The target is the archaeal small ribosomal subunit protein uS3.

Target sequence: MQVNILLEKSILRAQIQEFLREKLKRALCSKVEIAETPLGTRVIIYAARPGLVIGKRGRNILELSKLLEERFGLFNVQITVMEVPDFNIDPVVIARNIASAIERGIHFRRVAFVALRRIMSSDKVSGAEIRISGKLRSQRARTETFREGVIYKVGDFAEERTVKGFATALLPKGVIGVKVFITLKKPEIMFKKVKEGETTEEKETTPQSS

Starting binder sequence: SEEEELRFFKAQLAEIIEEMKNKEKGKRFYEENGEEFLKKLIEIKTLEELDKVMDEMQEVIKAQQ

In silico complex, binder last:
Amino acid sequence: MQVNILLEKSILRAQIQEFLREKLKRALCSKVEIAETPLGTRVIIYAARPGLVIGKRGRNILELSKLLEERFGLFNVQITVMEVPDFNIDPVVIARNIASAIERGIHFRRVAFVALRRIMSSDKVSGAEIRISGKLRSQRARTETFREGVIYKVGDFAEERTVKGFATALLPKGVIGVKVFITLKKPEIMFKKVKEGETTEEKETTPQSS
Amino acid sequence: SEEEELRFFKAQLAEIIEEMKNKEKGKRFYEENGEEFLKKLIEIKTLEELDKVMDEMQEVIKAQQ
């Protein structure tokens, strides 16, 4: 078997990302970027609650850099923490991204498969549905639906938990519509916090070009 | 380009498979099938092969529910 350095680096990156997601699950770490520099490894952590990554006086972030060096053999790890909203389950953003990929000629089934996998990976999501409508590789318009999990369609309370997004892909042969539906878990689970902002730390976040 | 698209989706799927390791929903898939699918991703060279891998992955996920 030939060594594929690019794919091997991608696998290592995914392993580091998943380790960080487990270690920092309370901070809702959604994205980790890793860049090699001549002076070491730069790790950019995008989290919805960056204070939990940094800790008091940066104590947690220092311990994390040591863990990464030891566990994965990384050299001189420097961690930057960025605050982001929970964009992984924003149906409008997801619909726009799917539509943009379709406009570039990417097959709608590939885009929908990956998008659905990422939506369903969130612990906040009960179910999701992606509807793609239009002239899908044929002259007649049709709708393809990609659905997984439990989507509540009964009663007003169920509809209140389902967030919706819509976008269009503009193609020479016509318009393709993209609808994304995401059913969130019960509002009580999402609104109950066992702690109010008990610790407010200065955020040591620096914008970082990727 | 088709090579750029293939590389993009290979990386996306590899990341998804690695994420399953630490998820209750995906742990079985990762443990029983993860290495096999990661190896397949390395070996495929066309988007049509990628589509077949995606179909296989979906069928395994469905069967494990």
């Amino acid at each position: 078997m030939q060594v594929n350095i690019l794919l091997e680096k991608s696998i290592l990156r995914a392993q580091i990302q998943e380790f960080l997601r487990e270690k920092l699950k309370r901070a809702l770490c959604s994205k980790v970027e890793i860049a090699e520099t001549p002076l070491g490894t730069r790790v950019i952590i995008y989290a919805a609650r960056p204070g939990l990554v940094i800790g008091k006086r940066g104590r947690n972030i220092l311990e994390l850099s040591k863990l990464l060096e030891e566990r994965f053999g990384l050299f001189n790890v420097q961690i930057t923490v960025m605050e982001v909203p929970d964009f992984n389950i924003d149906p409008v953003v997801i619909a726009r991204n799917i539509a943009s990929a379709i406009e570039r000629g990417i097959h709608f089934r590939r885009v929908a498969f990956v998008a659905l996998r990422r939506i369903m990976s969130s612990d906040k999501v009960s179910g999701a549905e992606i509807r793609i409508s239009g002239k899908l590789r044929s002259q007649r318009a049709r709708t393809e639906t990609f659905r997984e999990g439990v989507i509540y369609k009964v009663g007003d309370f169920a509809e209140e938990r389902t967030v919706k997004g819509f976008a269009t892909a503009l193609l020479p042969k016509g318009v393709i519509g993209v609808k994304v539906f995401i059913t969130l878990k019960k509002p009580e689970i999402m609104f109950k916090k066992v702690k109010e902002g008990e610790t407010t730390e200065e955020k040591e976040t620096t914008p970082q070009s990727s | 380009s088709e090579e750029e698209e293939l590389r993009f989706f290979k990386a996306q799927l590899a990341e998804i498979i690695e994420e399953m390791k630490n998820k209750e929903k995906g742990k079985r898939f990762y443990e029983e099938n993860g290495e096999e699918f990661l190896k397949k991703l390395i070996e495929i060279k066309t988007l049509e092969e990628l589509d077949k891998v995606m179909d296989e992955m979906q069928e395994v996920i469905k069967a494990q529910q």

All structures and effects on binding described here are computed predictions, not laboratory measurements.

## Design 1: I61R

In binder helix 3, I61 rests against target R117. The I61R variant is predicted to bind less tightly than the starting design, which serves as the template until bettered. No reliable pose emerges, possibly because the two arginines repel.

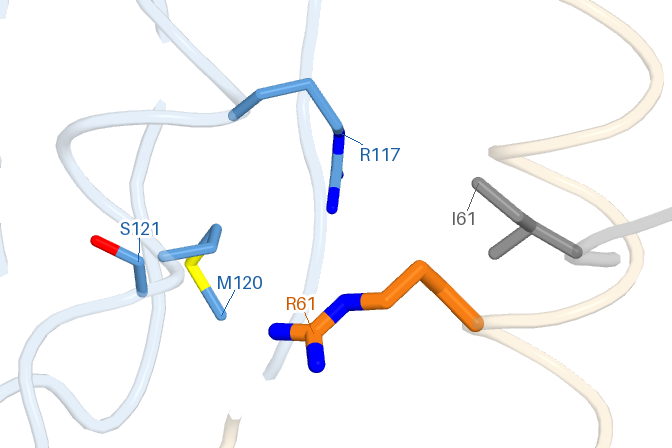
I61R beside target R117, M120 and S121, with the old side chain gray, the new one orange and target residues blue. Only one of the repeated predictions is pictured each time, with dashes for its possible hydrogen bonds; the text goes by what most predictions agree on, which may be fewer bonds.

## Design 2: F9D

F9, in binder helix 1, lies against target I106, R110, V111 and V114. If tested, F9D is expected to come out far behind the template. The binder cannot be placed with confidence, probably because a carboxylate is costly to bury in this largely nonpolar patch.

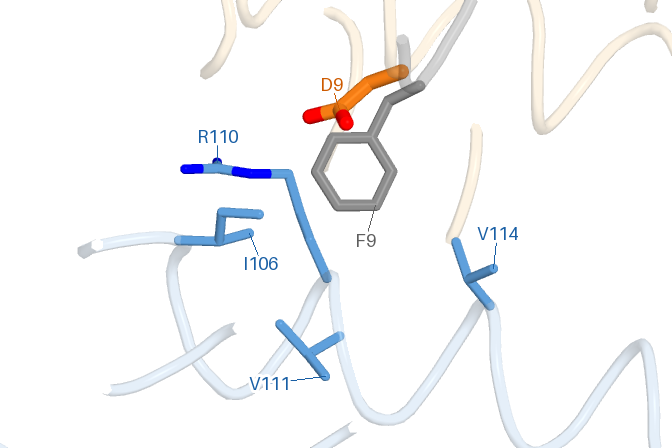
F9D with target I106, R110, V111 and V114.

## Design 3: E43K

E43, in binder helix 2, has no stable contact with the target. In prediction, E43K looks like a better binder than the template, and takes its place. K43 makes no lasting contact either, although binder Q65 gains a hydrogen bond to target E148. The contacts at position 43 do not explain the gain.

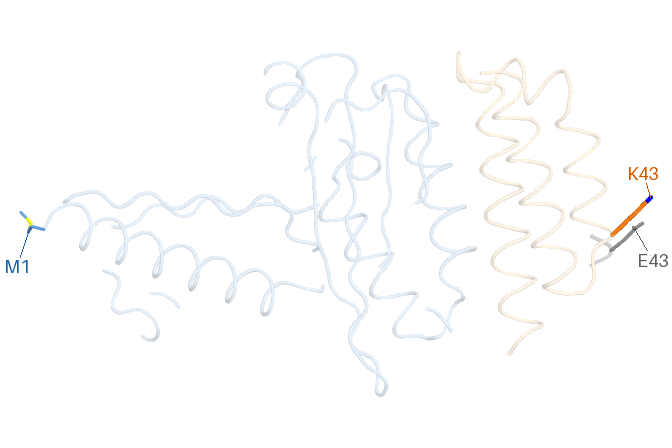
E43K with target M1.

## Design 4: L13P+L47K

Binder L13 (helix 1) meets target F113, and binder L47 (helix 3) meets target R110. L13P+L47K yields a binder predicted to grip far less firmly than the template. Its pose is uncertain. Proline may break the helix and lysine may repel R110, but their effects cannot be separated.

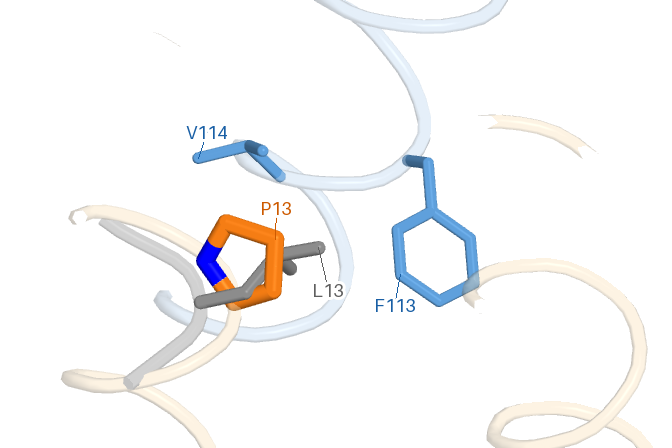
L13P overlaid on the template's pose, with target F113 and V114.

## Design 5: E24Y

E24, in binder helix 2, sits near the like charge of target D123. The modelled E24Y complex holds together far less tightly than the template's. Y24 finds no steady partner and the binder shifts: its I16 leaves target R118, and its K25 loses hydrogen bonds to the backbone of target M120 and S122. These losses may outweigh any relief from repulsion.

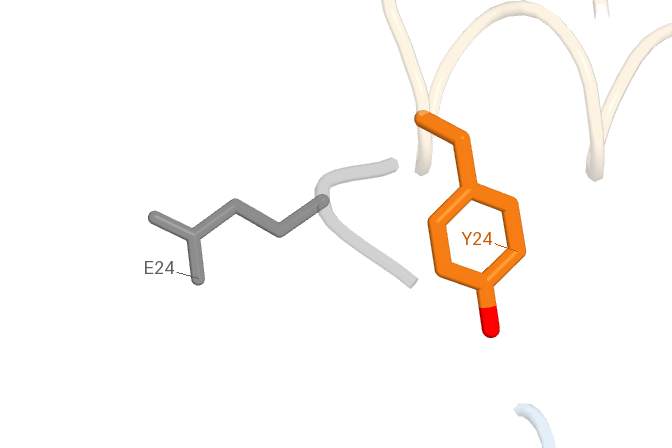
E24Y, with the template overlaid on the new pose.

## Design 6: E5A

In binder helix 1, E5 leans on target I106 and forms a salt bridge with R110. E5A is predicted to fall well behind the template. Alanine keeps neither contact, and binder K25 again releases target M120 and S122, suggesting that E5 helps seat the whole binder.

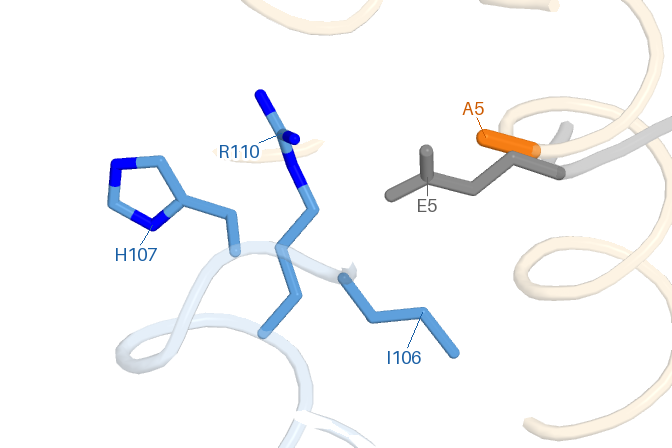
E5A with target I106, H107 and R110.

## Design 7: E5P+Q58L

Binder E5 engages target I106 and R110, while Q58, in binder helix 3, only grazes target F113, R117 and E148. As modelled, E5P+Q58L looks like a far worse binder than the template. No dependable pose is found. Given E5A, losing the glutamate could suffice, but the share of Q58L is unknown.

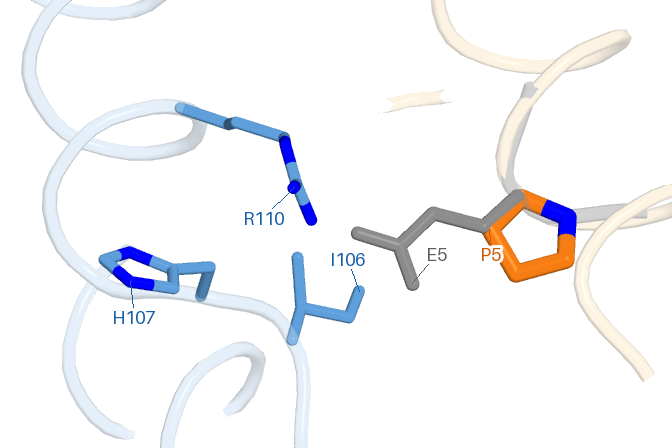
E5P overlaid on the template's pose, with target I106, H107 and R110.

## Design 8: I16Y

I16, in binder helix 1, nestles against target R117 and R118. I16Y gives a much weaker predicted grip than the template. Tyrosine touches and hydrogen-bonds to R117 but leaves R118, which also loses its salt bridge with binder E15. Although binder Q12 gains contact with target V114, the ring seems too bulky here.

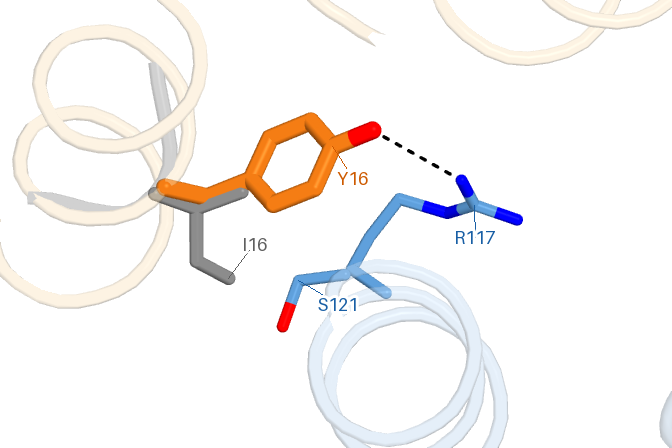
I16Y with target R117 and S121, the template overlaid on the new pose.

## Design 9: E19R

E19, in binder helix 1, pairs with target R118 in the starting design but only brushes it in this template. The E19R variant is computed to bind far less tightly. R19 has no stable contact, the pose moves, and binder K25 loses its bonds to target M120 and S122. Repulsion from R118 is a plausible cause.

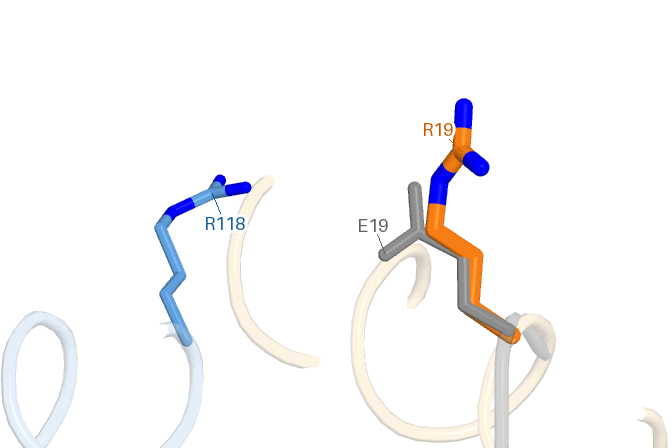
E19R with target R118.

## Design 10: K25Q

K25, in binder helix 2, hydrogen-bonds to the backbone of target M120, S122 and V125. In a test, K25Q would be expected to trail the template. Glutamine retains only the bond to V125, presumably because its amide cannot bridge backbone carbonyls as lysine's ammonium group does.

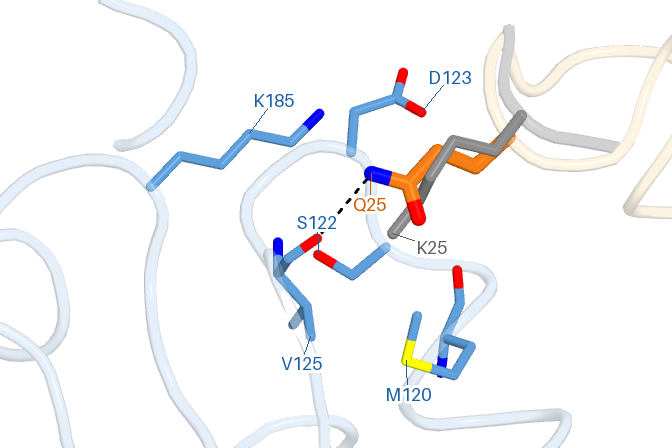
K25Q with target M120, S122, D123, V125 and K185.

## Design 11: K23S

K23, in a binder loop, lightly touches target S121 and D123. K23S looks like a better binder in prediction and becomes the template. Serine hydrogen-bonds to D123 and the S121 backbone, while binder K25 settles against target M120. The small side chain may let the loop fit more closely.

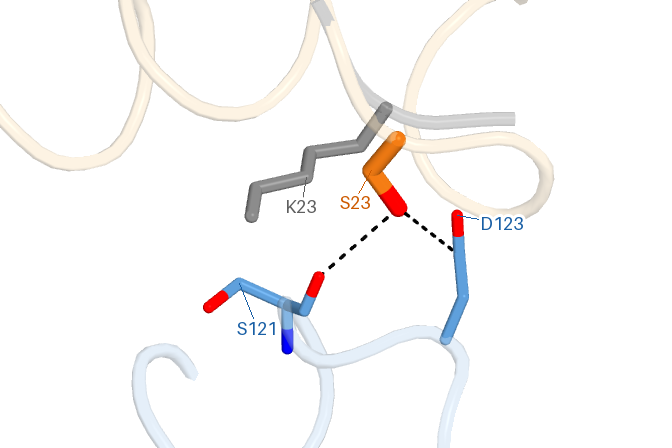
K23S with target S121 and D123.

## Design 12: F8Y

F8, in binder helix 1, makes no persistent contact with the target. F8Y yields a binder predicted to grip about as firmly as the template, which is retained. Tyrosine also stays unengaged, so its hydroxyl probably has little to act on.

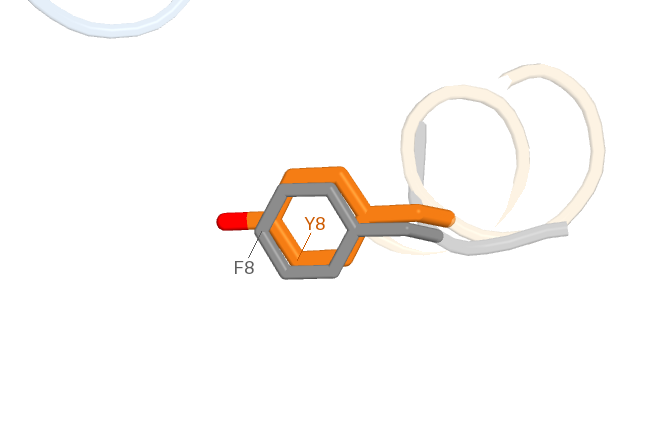
Close-up of F8Y.

## Design 13: K25I

Binder K25 now rests on target M120 and bonds to the backbone of M120, S122 and V125, near the like charge of target K185. The predicted K25I complex is far looser than the template's. Isoleucine merely skims M120 and V125, and binder S23 loses its bond to target D123. Unlike glutamine, this side chain cannot donate hydrogen bonds, which may explain the larger loss.

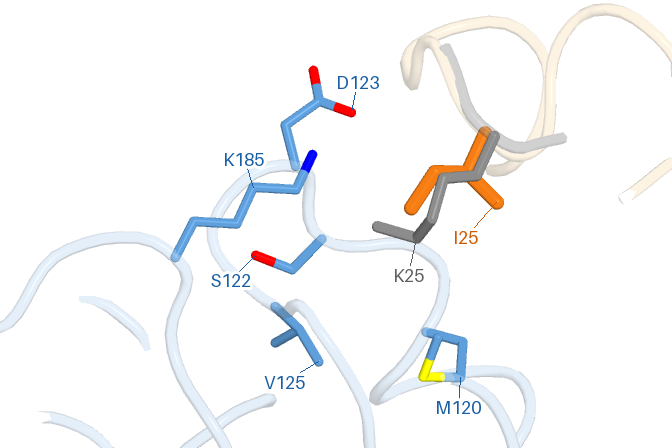
K25I with target M120, S122, D123, V125 and K185.

## Design 14: M57P

M57, in binder helix 3, lies against target F113. If tested, M57P is expected to finish far behind the template. It has no well-defined pose, probably because proline distorts the helix that covers F113.

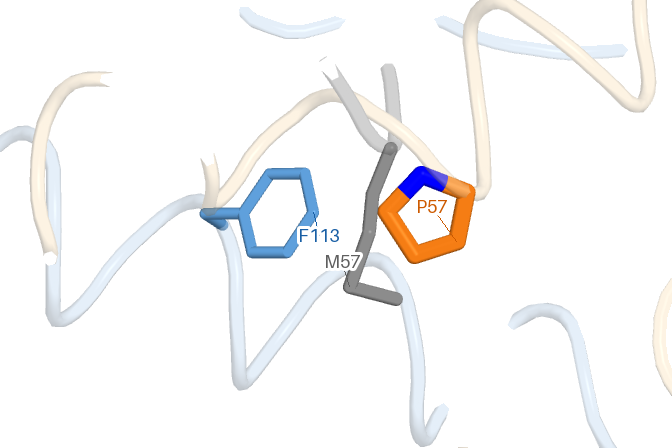
M57P overlaid on the template's pose, with target F113.

## Design 15: F8Y+F9M

Binder F8 lacks a steady partner, while its neighbour F9 contacts target I106, R110 and V114. The modelled F8Y+F9M variant looks like a better binder and becomes the template. M9 keeps R110 and V114, and Y8 now lies on target R104 and I106.

Binder E5 gains a hydrogen bond to the backbone of target H107, binder Q12 reaches V114, and the binder's K25 backbone bonds to target D123. Binder S23 loses its bond to D123, and binder K25 and M57 lose packing against target M120 and F113, respectively. Flexible methionine may let the tyrosine approach, but F8Y alone is neutral and F9M alone is untested, so the gain belongs to the pair.

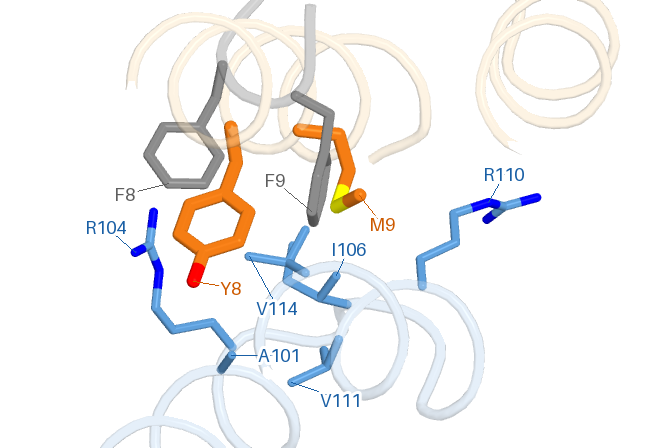
F8Y+F9M with target R104, I106, R110 and V114.

## Design 16: Y8P+K25M

Binder Y8 covers target R104 and I106, while binder K25 holds target M120, S122, D123 and V125. Y8P+K25M gives a far weaker computed grip than the template. No trustworthy pose results. Proline may disturb helix 1 and methionine lacks lysine's ammonium group, but neither substitution is isolated.

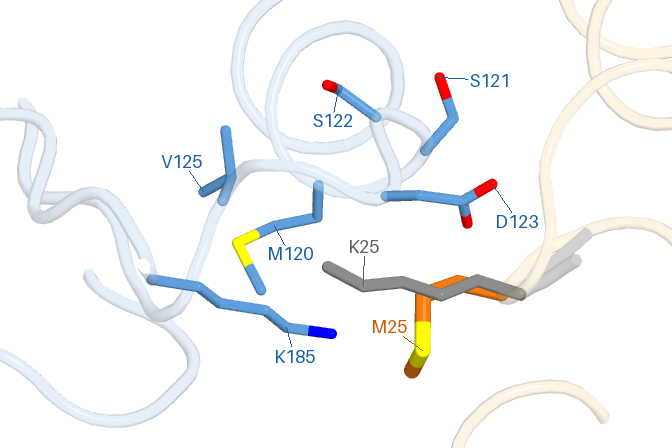
K25M overlaid on the template's pose, with target M120, S122, D123 and V125.

## Design 17: E19R revisited

In the current template, binder E19 forms a salt bridge with target R118. The E19R variant is again predicted to bind far less tightly. R19 hydrogen-bonds to target N88 and lies against R118, and binder S23 regains target D123. These contacts apparently cannot repay the exchange of attraction for repulsion.

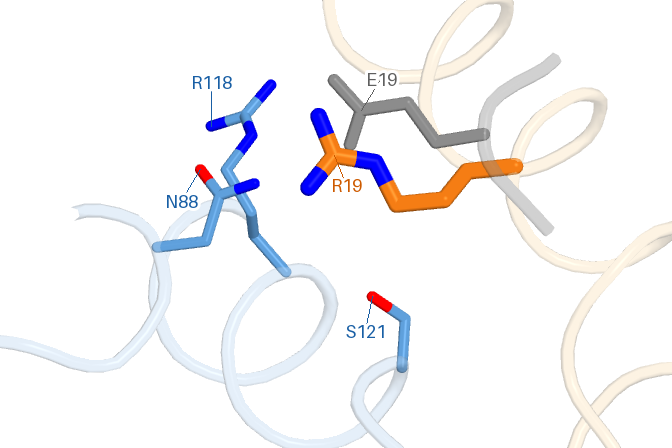
E19R with target N88, R118 and S121.

## Design 18: Q12N

Q12, in binder helix 1, touches target V114 and hydrogen-bonds to R118. Q12N is expected to come out far behind the template. The binder shifts, with N12 bonding instead to target S133 and T143. Asparagine, one methylene shorter, may be unable to reach the original partners.

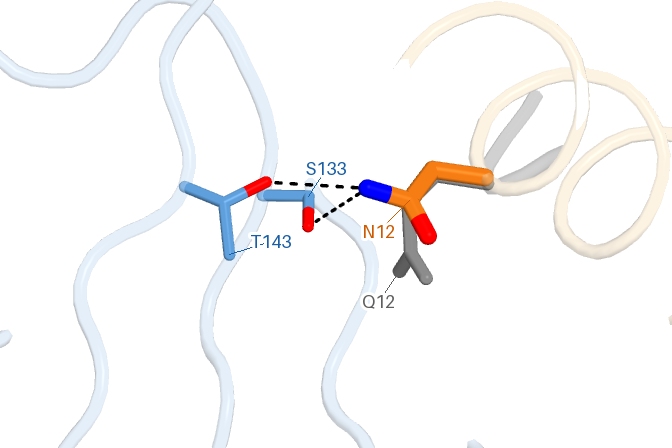
Q12N with target S133 and T143, the template overlaid on the new pose.

## What the target favors

The best design overall is design 15, which carries F8Y+F9M+K23S+E43K. It has a confidently modelled interface and is predicted to bind far better than the starting design.

Final binder sequence: SEEEELRYMKAQLAEIIEEMKNSEKGKRFYEENGEEFLKKLIKIKTLEELDKVMDEMQEVIKAQQ

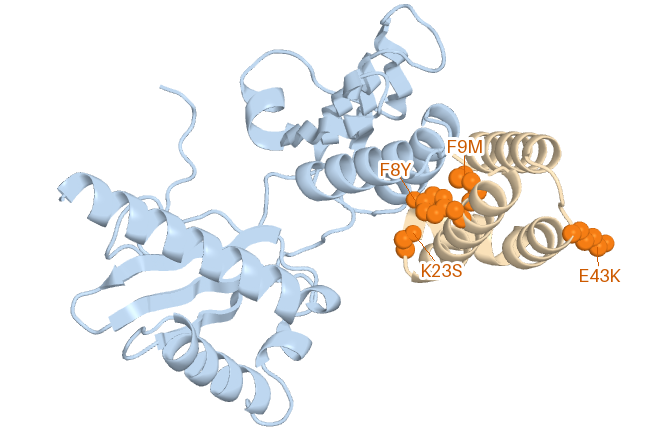
The final complex, with the target pale blue, the binder pale orange and side chains that differ from the start as orange spheres.

The predictions favor a binder that meets the target's arginine-rich helix with both acidic and nonpolar side chains. Binder E5 and D51 pair with target R110, while binder E15 and E19 pair with target R118, supported by a glutamine at binder position 12. Binder Y8, M9, L13 and I16 cover the surface around target I106, F113 and V114, and binder L47, M54 and I61 add packing along target R110, F113 and R117. At the adjoining target loop, the predictions favor a small polar residue at binder position 23 and a lysine at 25 to bond with the backbone.

They disfavor arginine at binder positions 19 and 61, aspartate at 9, a bulky ring at 16 or 24, and shorter side chains at 5, 12 and 25. Every design that places proline in a binder helix is also predicted to bind far more weakly.